User: A lone glutamate is the only charged side chain at this site on the target, a DUF2642 domain-containing protein from Bacillaceae. How does my 94-residue minibinder meet the site?

Target: MGLLFRSMLRNMQGTNTVITQVFTKCEETNLFGVTVVSVQENFVIFAGAGSGAGSVYYIRIGDILGIEL

Starting binder: SALEEPIANFAVAEAMKAGSKSLKEGVKILENAADRIRQLVKDNNSKDVLSVELSVDGDTITLRIGFLEDDGKIVFQTIIVVDGRLLVFFTVAN

In silico complex, binder last:
Amino acid sequence: MGLLFRSMLRNMQGTNTVITQVFTKCEETNLFGVTVVSVQENFVIFAGAGSGAGSVYYIRIGDILGIEL
Amino acid sequence: SALEEPIANFAVAEAMKAGSKSLKEGVKILENAADRIRQLVKDNNSKDVLSVELSVDGDTITLRIGFLEDDGKIVFQTIIVVDGRLLVFFTVAN
């Protein structure tokens, strides 16, 4: 999972774009209703939006399969 | 590549528009987007956009774009519009 995926997430960094679901290799770690806070080399920091406000998630980029917008 | 990022982002933006419309309108939006991507690839003689495939199966619209990334891997961006949902996956090919 390479440069284009990281670039897509980076374009969402610091925006109000809500990702309704982040699909990960382990279904139990899928995220719901998050925004992109920071995209690093090997991981992404997401934050909960709406009812999930206050939660912060660190997910390895290699563990992300895709997103639902 | 200079074209890959803009193309991938454009595809998602058009899919967001398509997902807010009826199936028929959404298909037209994504057909136009695919054609614009193909034209951009041709106009720039790009070797890094390997394929652009749009398919419709029932209520599901799928736009799949093959990219050759800088590390030599082939990555497919798969955008799925179905039942008001927009899903974006990136998968590595061989």

Model: The binder's fourth strand pairs with the target's C-terminal strand, which carries that glutamate, Glu68. Its first helix and its second and fourth strands also meet the target's N-terminal helix. All structures and binding effects described here are computed predictions rather than measurements.

User: What does Glu5Arg do in the binder's first helix?

Model: It ranks about level with the parent, meaning the best design so far, and is not kept. Arginine still touches target Ser7, but the hydrogen bond to it disappears, as does the one from binder Asn9 to target Asn11. Neither bond appears essential.

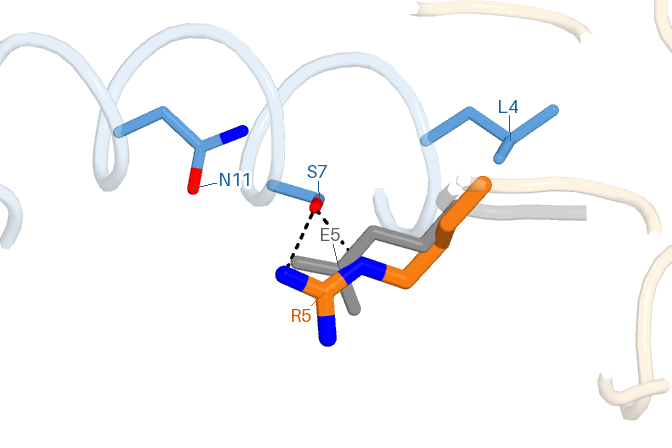
Glu5Arg is shown with the old side chain in gray, the new one in orange, and target Leu4, Ser7 and Asn11 in blue. Dashes in these pictures mark polar contacts in a single prediction; a bond that most other predictions lack is treated as absent in the text.

User: And Glu5Lys?

Model: Predicted affinity is essentially unchanged, so the parent stays. Lysine gives up the hydrogen bond but rests against target Ser7 and Leu4, suggesting that this position needs no negative charge.

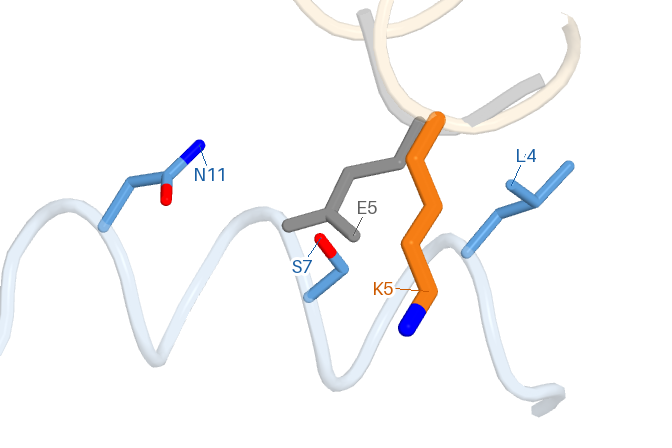
Glu5Lys is shown with target Leu4, Ser7 and Asn11.

User: What about Val88Leu, in the fourth strand?

Model: The variant roughly ties with the parent and is set aside. Leucine keeps the contact with target Met8 and the backbone hydrogen bond with Ile67. It also leans on Ile67, to no evident benefit.

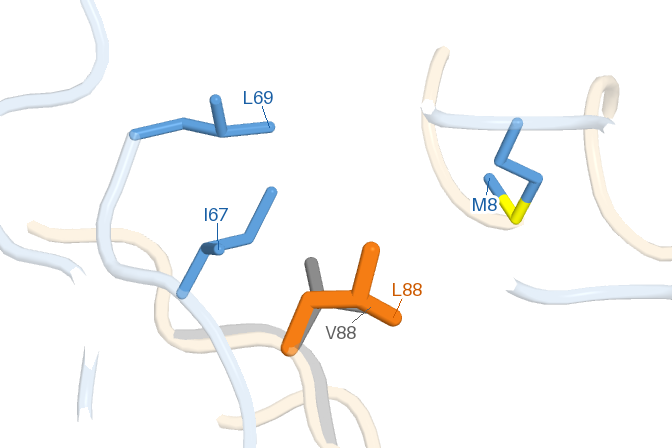
Val88Leu appears beside target Met8, Ile67 and Leu69.

User: How does Asp70Val fare?

Model: It ranks far worse. Asp70 sits in a binder loop against target Leu3, and the variant has no reliably modelled binding position. Aspartate may support a loop shape that branched, nonpolar valine does not.

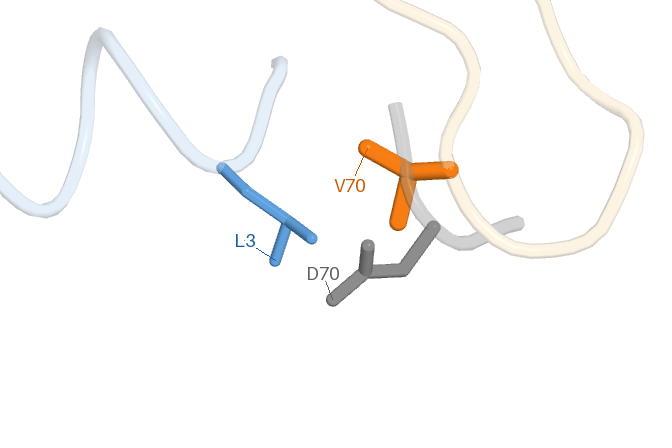
Asp70Val appears beside target Leu3.

User: What happens with Glu4Phe, in the first helix?

Model: Predicted affinity falls. The parent's glutamate lies against target Leu4. An aromatic ring might seem a natural partner for leucine, but the variant's placement is too uncertain to show why it does worse.

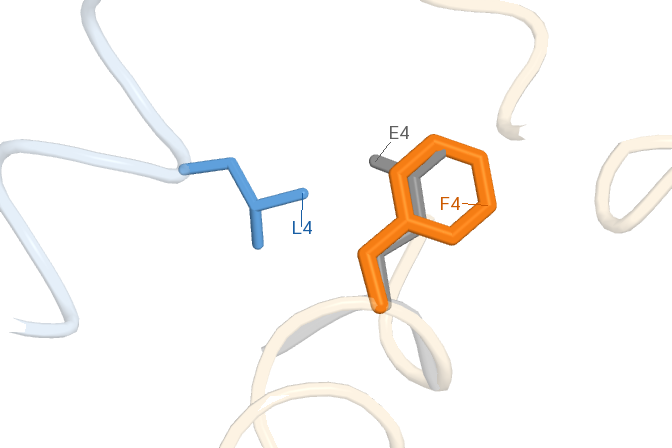
Glu4Phe is drawn with target Leu4.

User: And Arg85Glu, in the fourth strand?

Model: This variant is far inferior by the score. Binder Arg85 lies along target Glu68 and forms a salt bridge with it. No dependable complex emerges for the variant, plausibly because like charges now face each other.

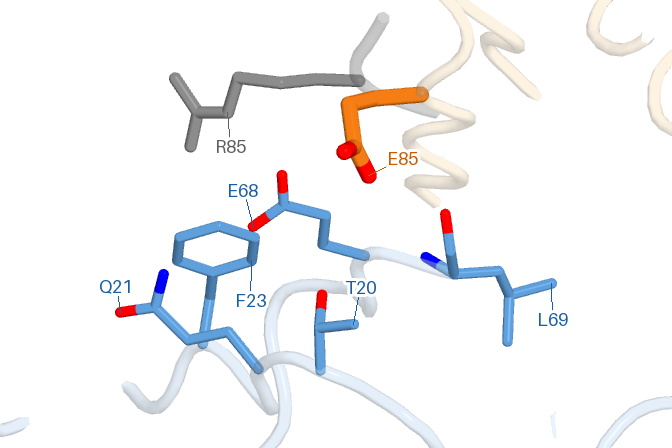
Arg85Glu is drawn with target residues including Phe23, Glu68 and Leu69.

User: What does Leu86Tyr do next door?

Model: Predicted affinity falls sharply. Binder Leu86 touches target Leu69 and shares a backbone hydrogen bond with it. The variant cannot be placed with confidence, but its bulky ring may interfere with strand pairing.

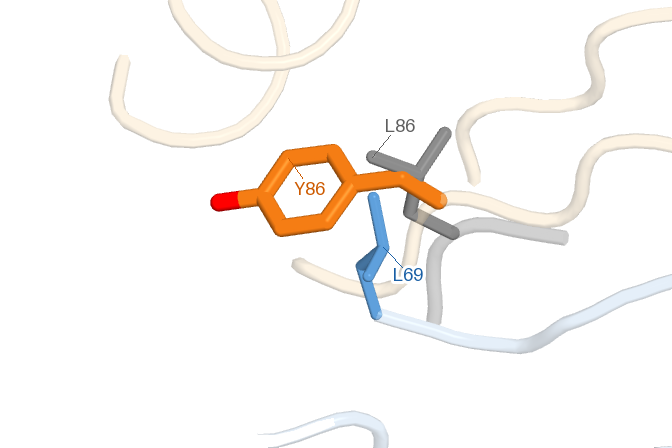
Leu86Tyr is shown beside target Leu69.

User: How about Arg85Trp?

Model: It ranks far worse, and its binding geometry is uncertain. Tryptophan offers ample surface but cannot form the salt bridge to target Glu68. Together with Arg85Glu, this suggests that the positive charge matters.

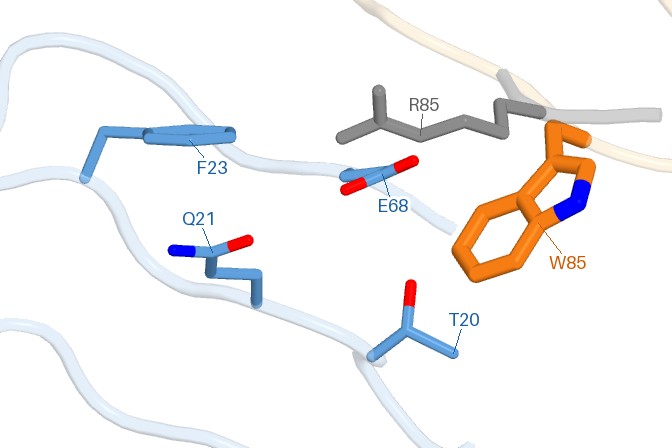
Arg85Trp is shown with target Thr20, Gln21, Phe23 and Glu68.

User: And Phe89Ala, further along that strand?

Model: By the score, it is greatly inferior. The parent's ring covers target Phe23, Leu65 and Gly66. The variant yields no trustworthy arrangement, and a methyl group probably leaves that patch bare.

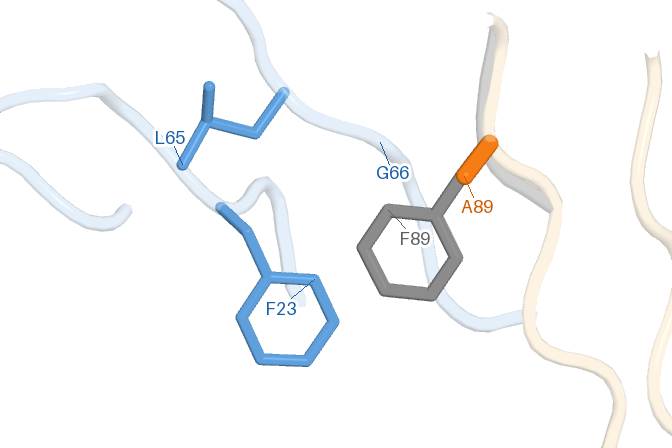
Phe89Ala appears with target Phe23, Leu65 and Gly66.

User: What comes of Leu87Val, on the same strand?

Model: Predicted affinity falls steeply. Binder Leu87 reaches target Phe23 and Glu68. The shorter valine may not span that gap, though the variant's model is too unsure to confirm it.

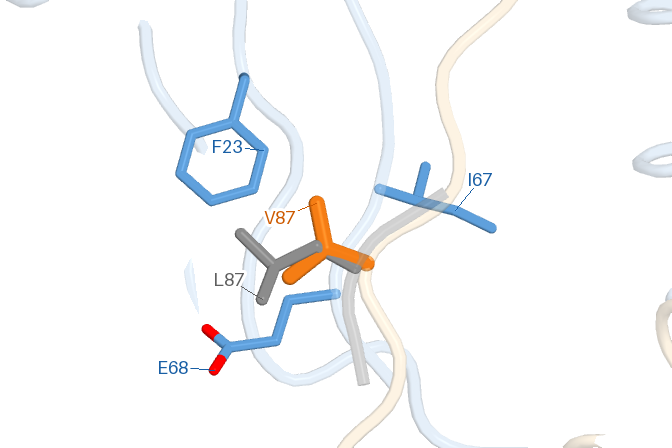
Leu87Val appears with target Phe23, Ile67 and Glu68.

User: What about Ala34Val, in the second helix?

Model: The ranking hardly moves, and the starting design remains the parent. Neither side chain makes lasting contact with the target.

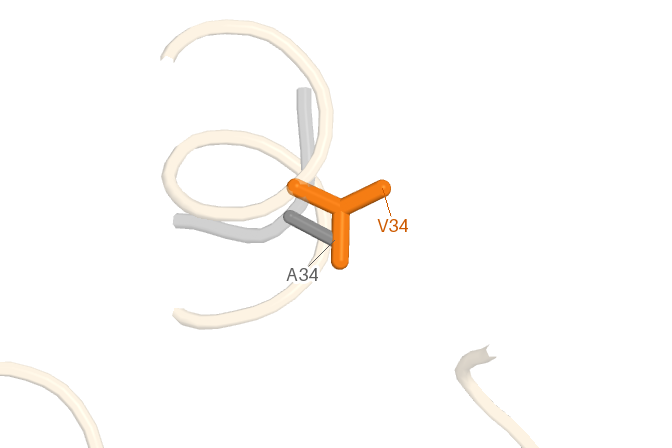
Ala34Val is shown with no target residue near enough to draw.

User: How does Leu86Val compare?

Model: It ranks better and becomes the parent. Like leucine, valine touches target Leu69 and makes the backbone hydrogen bond, so the contacts alone do not explain the gain. A compact, beta-branched residue favors strand geometry and may steady the pairing, which would also fit tyrosine's poor showing.

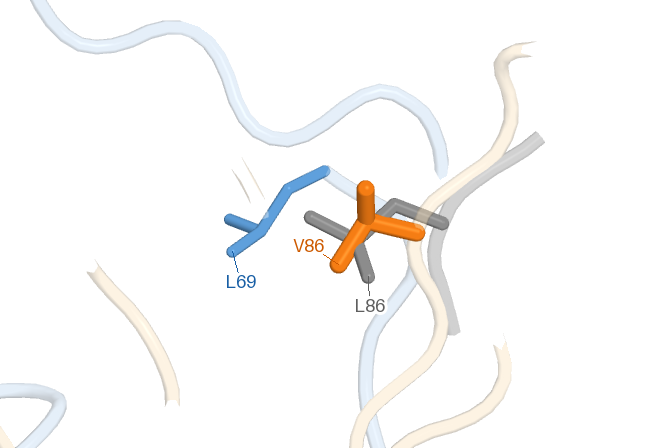
Leu86Val is drawn beside target Leu69.

User: On that parent, what does Glu69Lys do in the binder's second strand?

Model: Predicted affinity falls, so the change is dropped. In this parent, binder Glu69 only grazes target Gly2, Leu3 and Leu4. Lysine brushes Leu4 alone, and binder Phe90 loses contact with target Met1. A negative charge may better suit the start of the target's helix, where backbone NH groups are exposed.

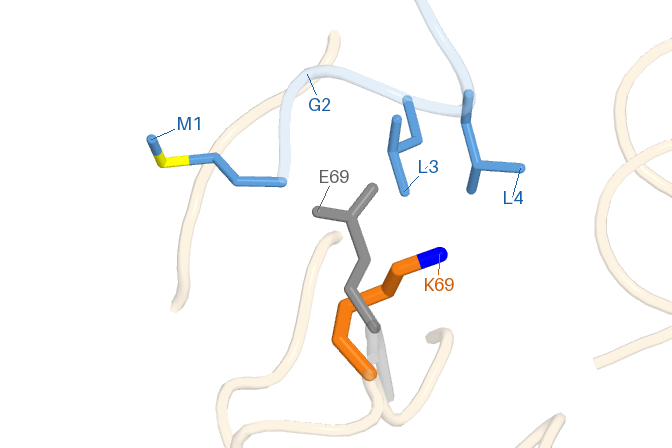
Glu69Lys is drawn with target Met1, Gly2, Leu3 and Leu4.

User: And Glu5His?

Model: It is inferior by the score and is not kept. Binder Glu5 now touches target Leu4 and Ser7, whereas histidine retains only Leu4, and binder Phe90 again parts from target Met1. Arginine and lysine both preserve contact with Ser7 on the earlier parent, so that contact may matter more than charge.

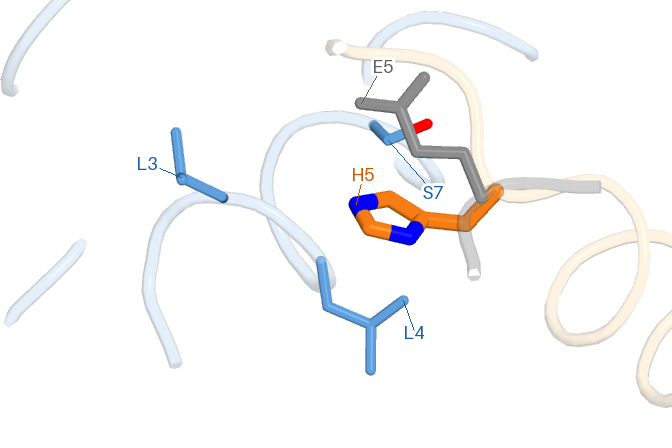
Glu5His is shown with target Leu3, Leu4 and Ser7.

User: What is the effect of Glu4Arg?

Model: Predicted affinity holds about steady, and the parent stays. Either side chain just skims target Leu4. The contact between binder Phe90 and target Met1 vanishes here too, so its loss alone is unlikely to explain the previous two results.

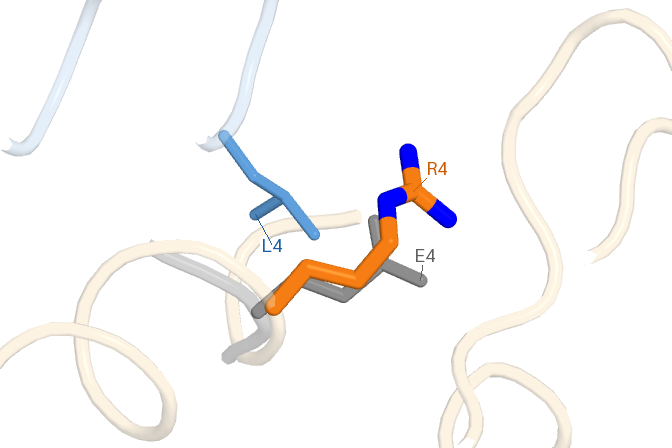
Glu4Arg is shown beside target Leu4.

User: How does Leu87Phe fare?

Model: It is superior by the score and is carried forward. Phenylalanine meets the same target residues, Phe23 and Glu68, while binder Arg85 stops nestling against Glu68. The ring may fill the space beside Phe23 more fully, consistent with the smaller valine ranking far worse.

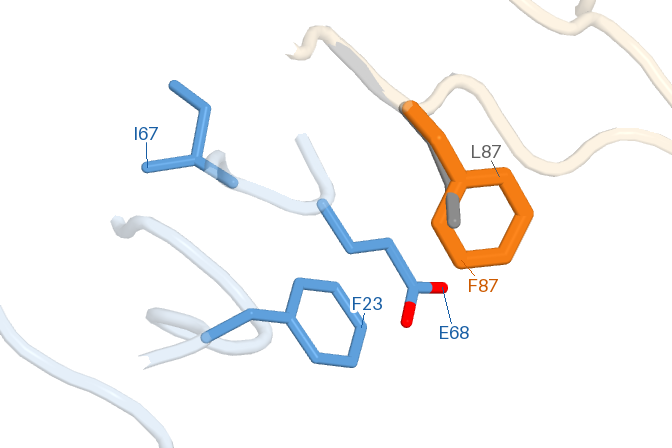
Leu87Phe appears with target Phe23, Ile67 and Glu68.

User: What about Ala8Val, in the first helix?

Model: Predicted affinity rises, and the change is kept. Alanine scarcely reaches target Leu4, while valine settles against both Leu4 and Met8. Binder Glu4 also gains firmer contact with target Leu4, as does binder Asn9 with target Asn11. The extra methyl groups probably fill a nonpolar gap between the helices.

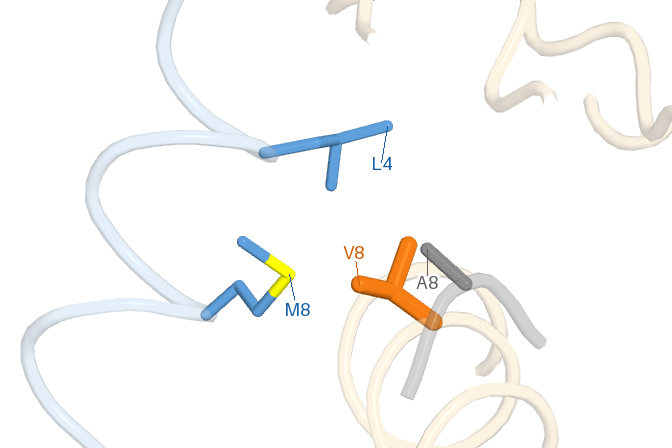
Ala8Val appears with target Leu4 and Met8.

User: Which design ranks best overall?

Model: Ala8Val+Leu86Val+Leu87Phe does. It ranks far better than the start, and its interface is predicted with confidence.

Its sequence is: SALEEPIVNFAVAEAMKAGSKSLKEGVKILENAADRIRQLVKDNNSKDVLSVELSVDGDTITLRIGFLEDDGKIVFQTIIVVDGRVFVFFTVAN

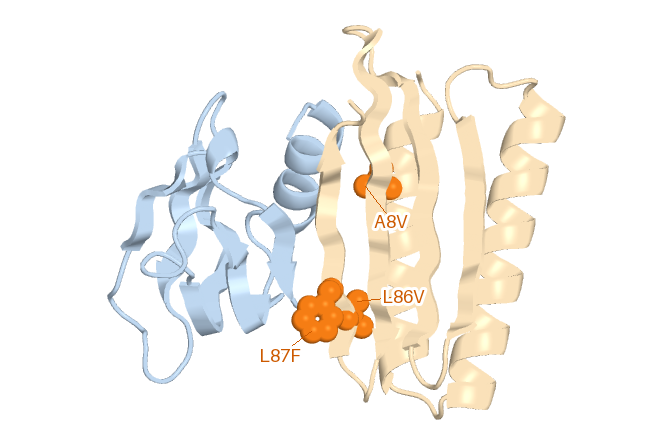
The final complex shows the target in pale blue and the binder in pale orange, with the side chains changed by Ala8Val+Leu86Val+Leu87Phe as orange spheres.

User: So what does this target want from a binder?

Model: The predictions favor a strand that pairs with the target's own, through backbone hydrogen bonds from binder Val86 to target Leu69 and from binder Val88 to target Ile67. Position 86 does best with compact valine, while 88 also accepts leucine. On the strand's other face, they favor a positive Arg85 opposite target Glu68, and large aromatic side chains at 87 and 89 around target Phe23.

Against the target's helix, they favor nonpolar cover for Leu4 and Met8, supplied by binder Val8 and Phe90, with Phe67 also on Leu4. The roles of those two phenylalanines rest on modelled contacts alone. Near the start of that helix, binder Glu69 and Asp70 are worth keeping, whereas positions 4 and 5 tolerate long side chains of either charge.

The predictions argue most strongly against losing the binder's positive charge at 85, shrinking 87 or 89, or placing tyrosine at 86 or valine at 70. They also disfavor phenylalanine at 4, histidine at 5 and lysine at 69.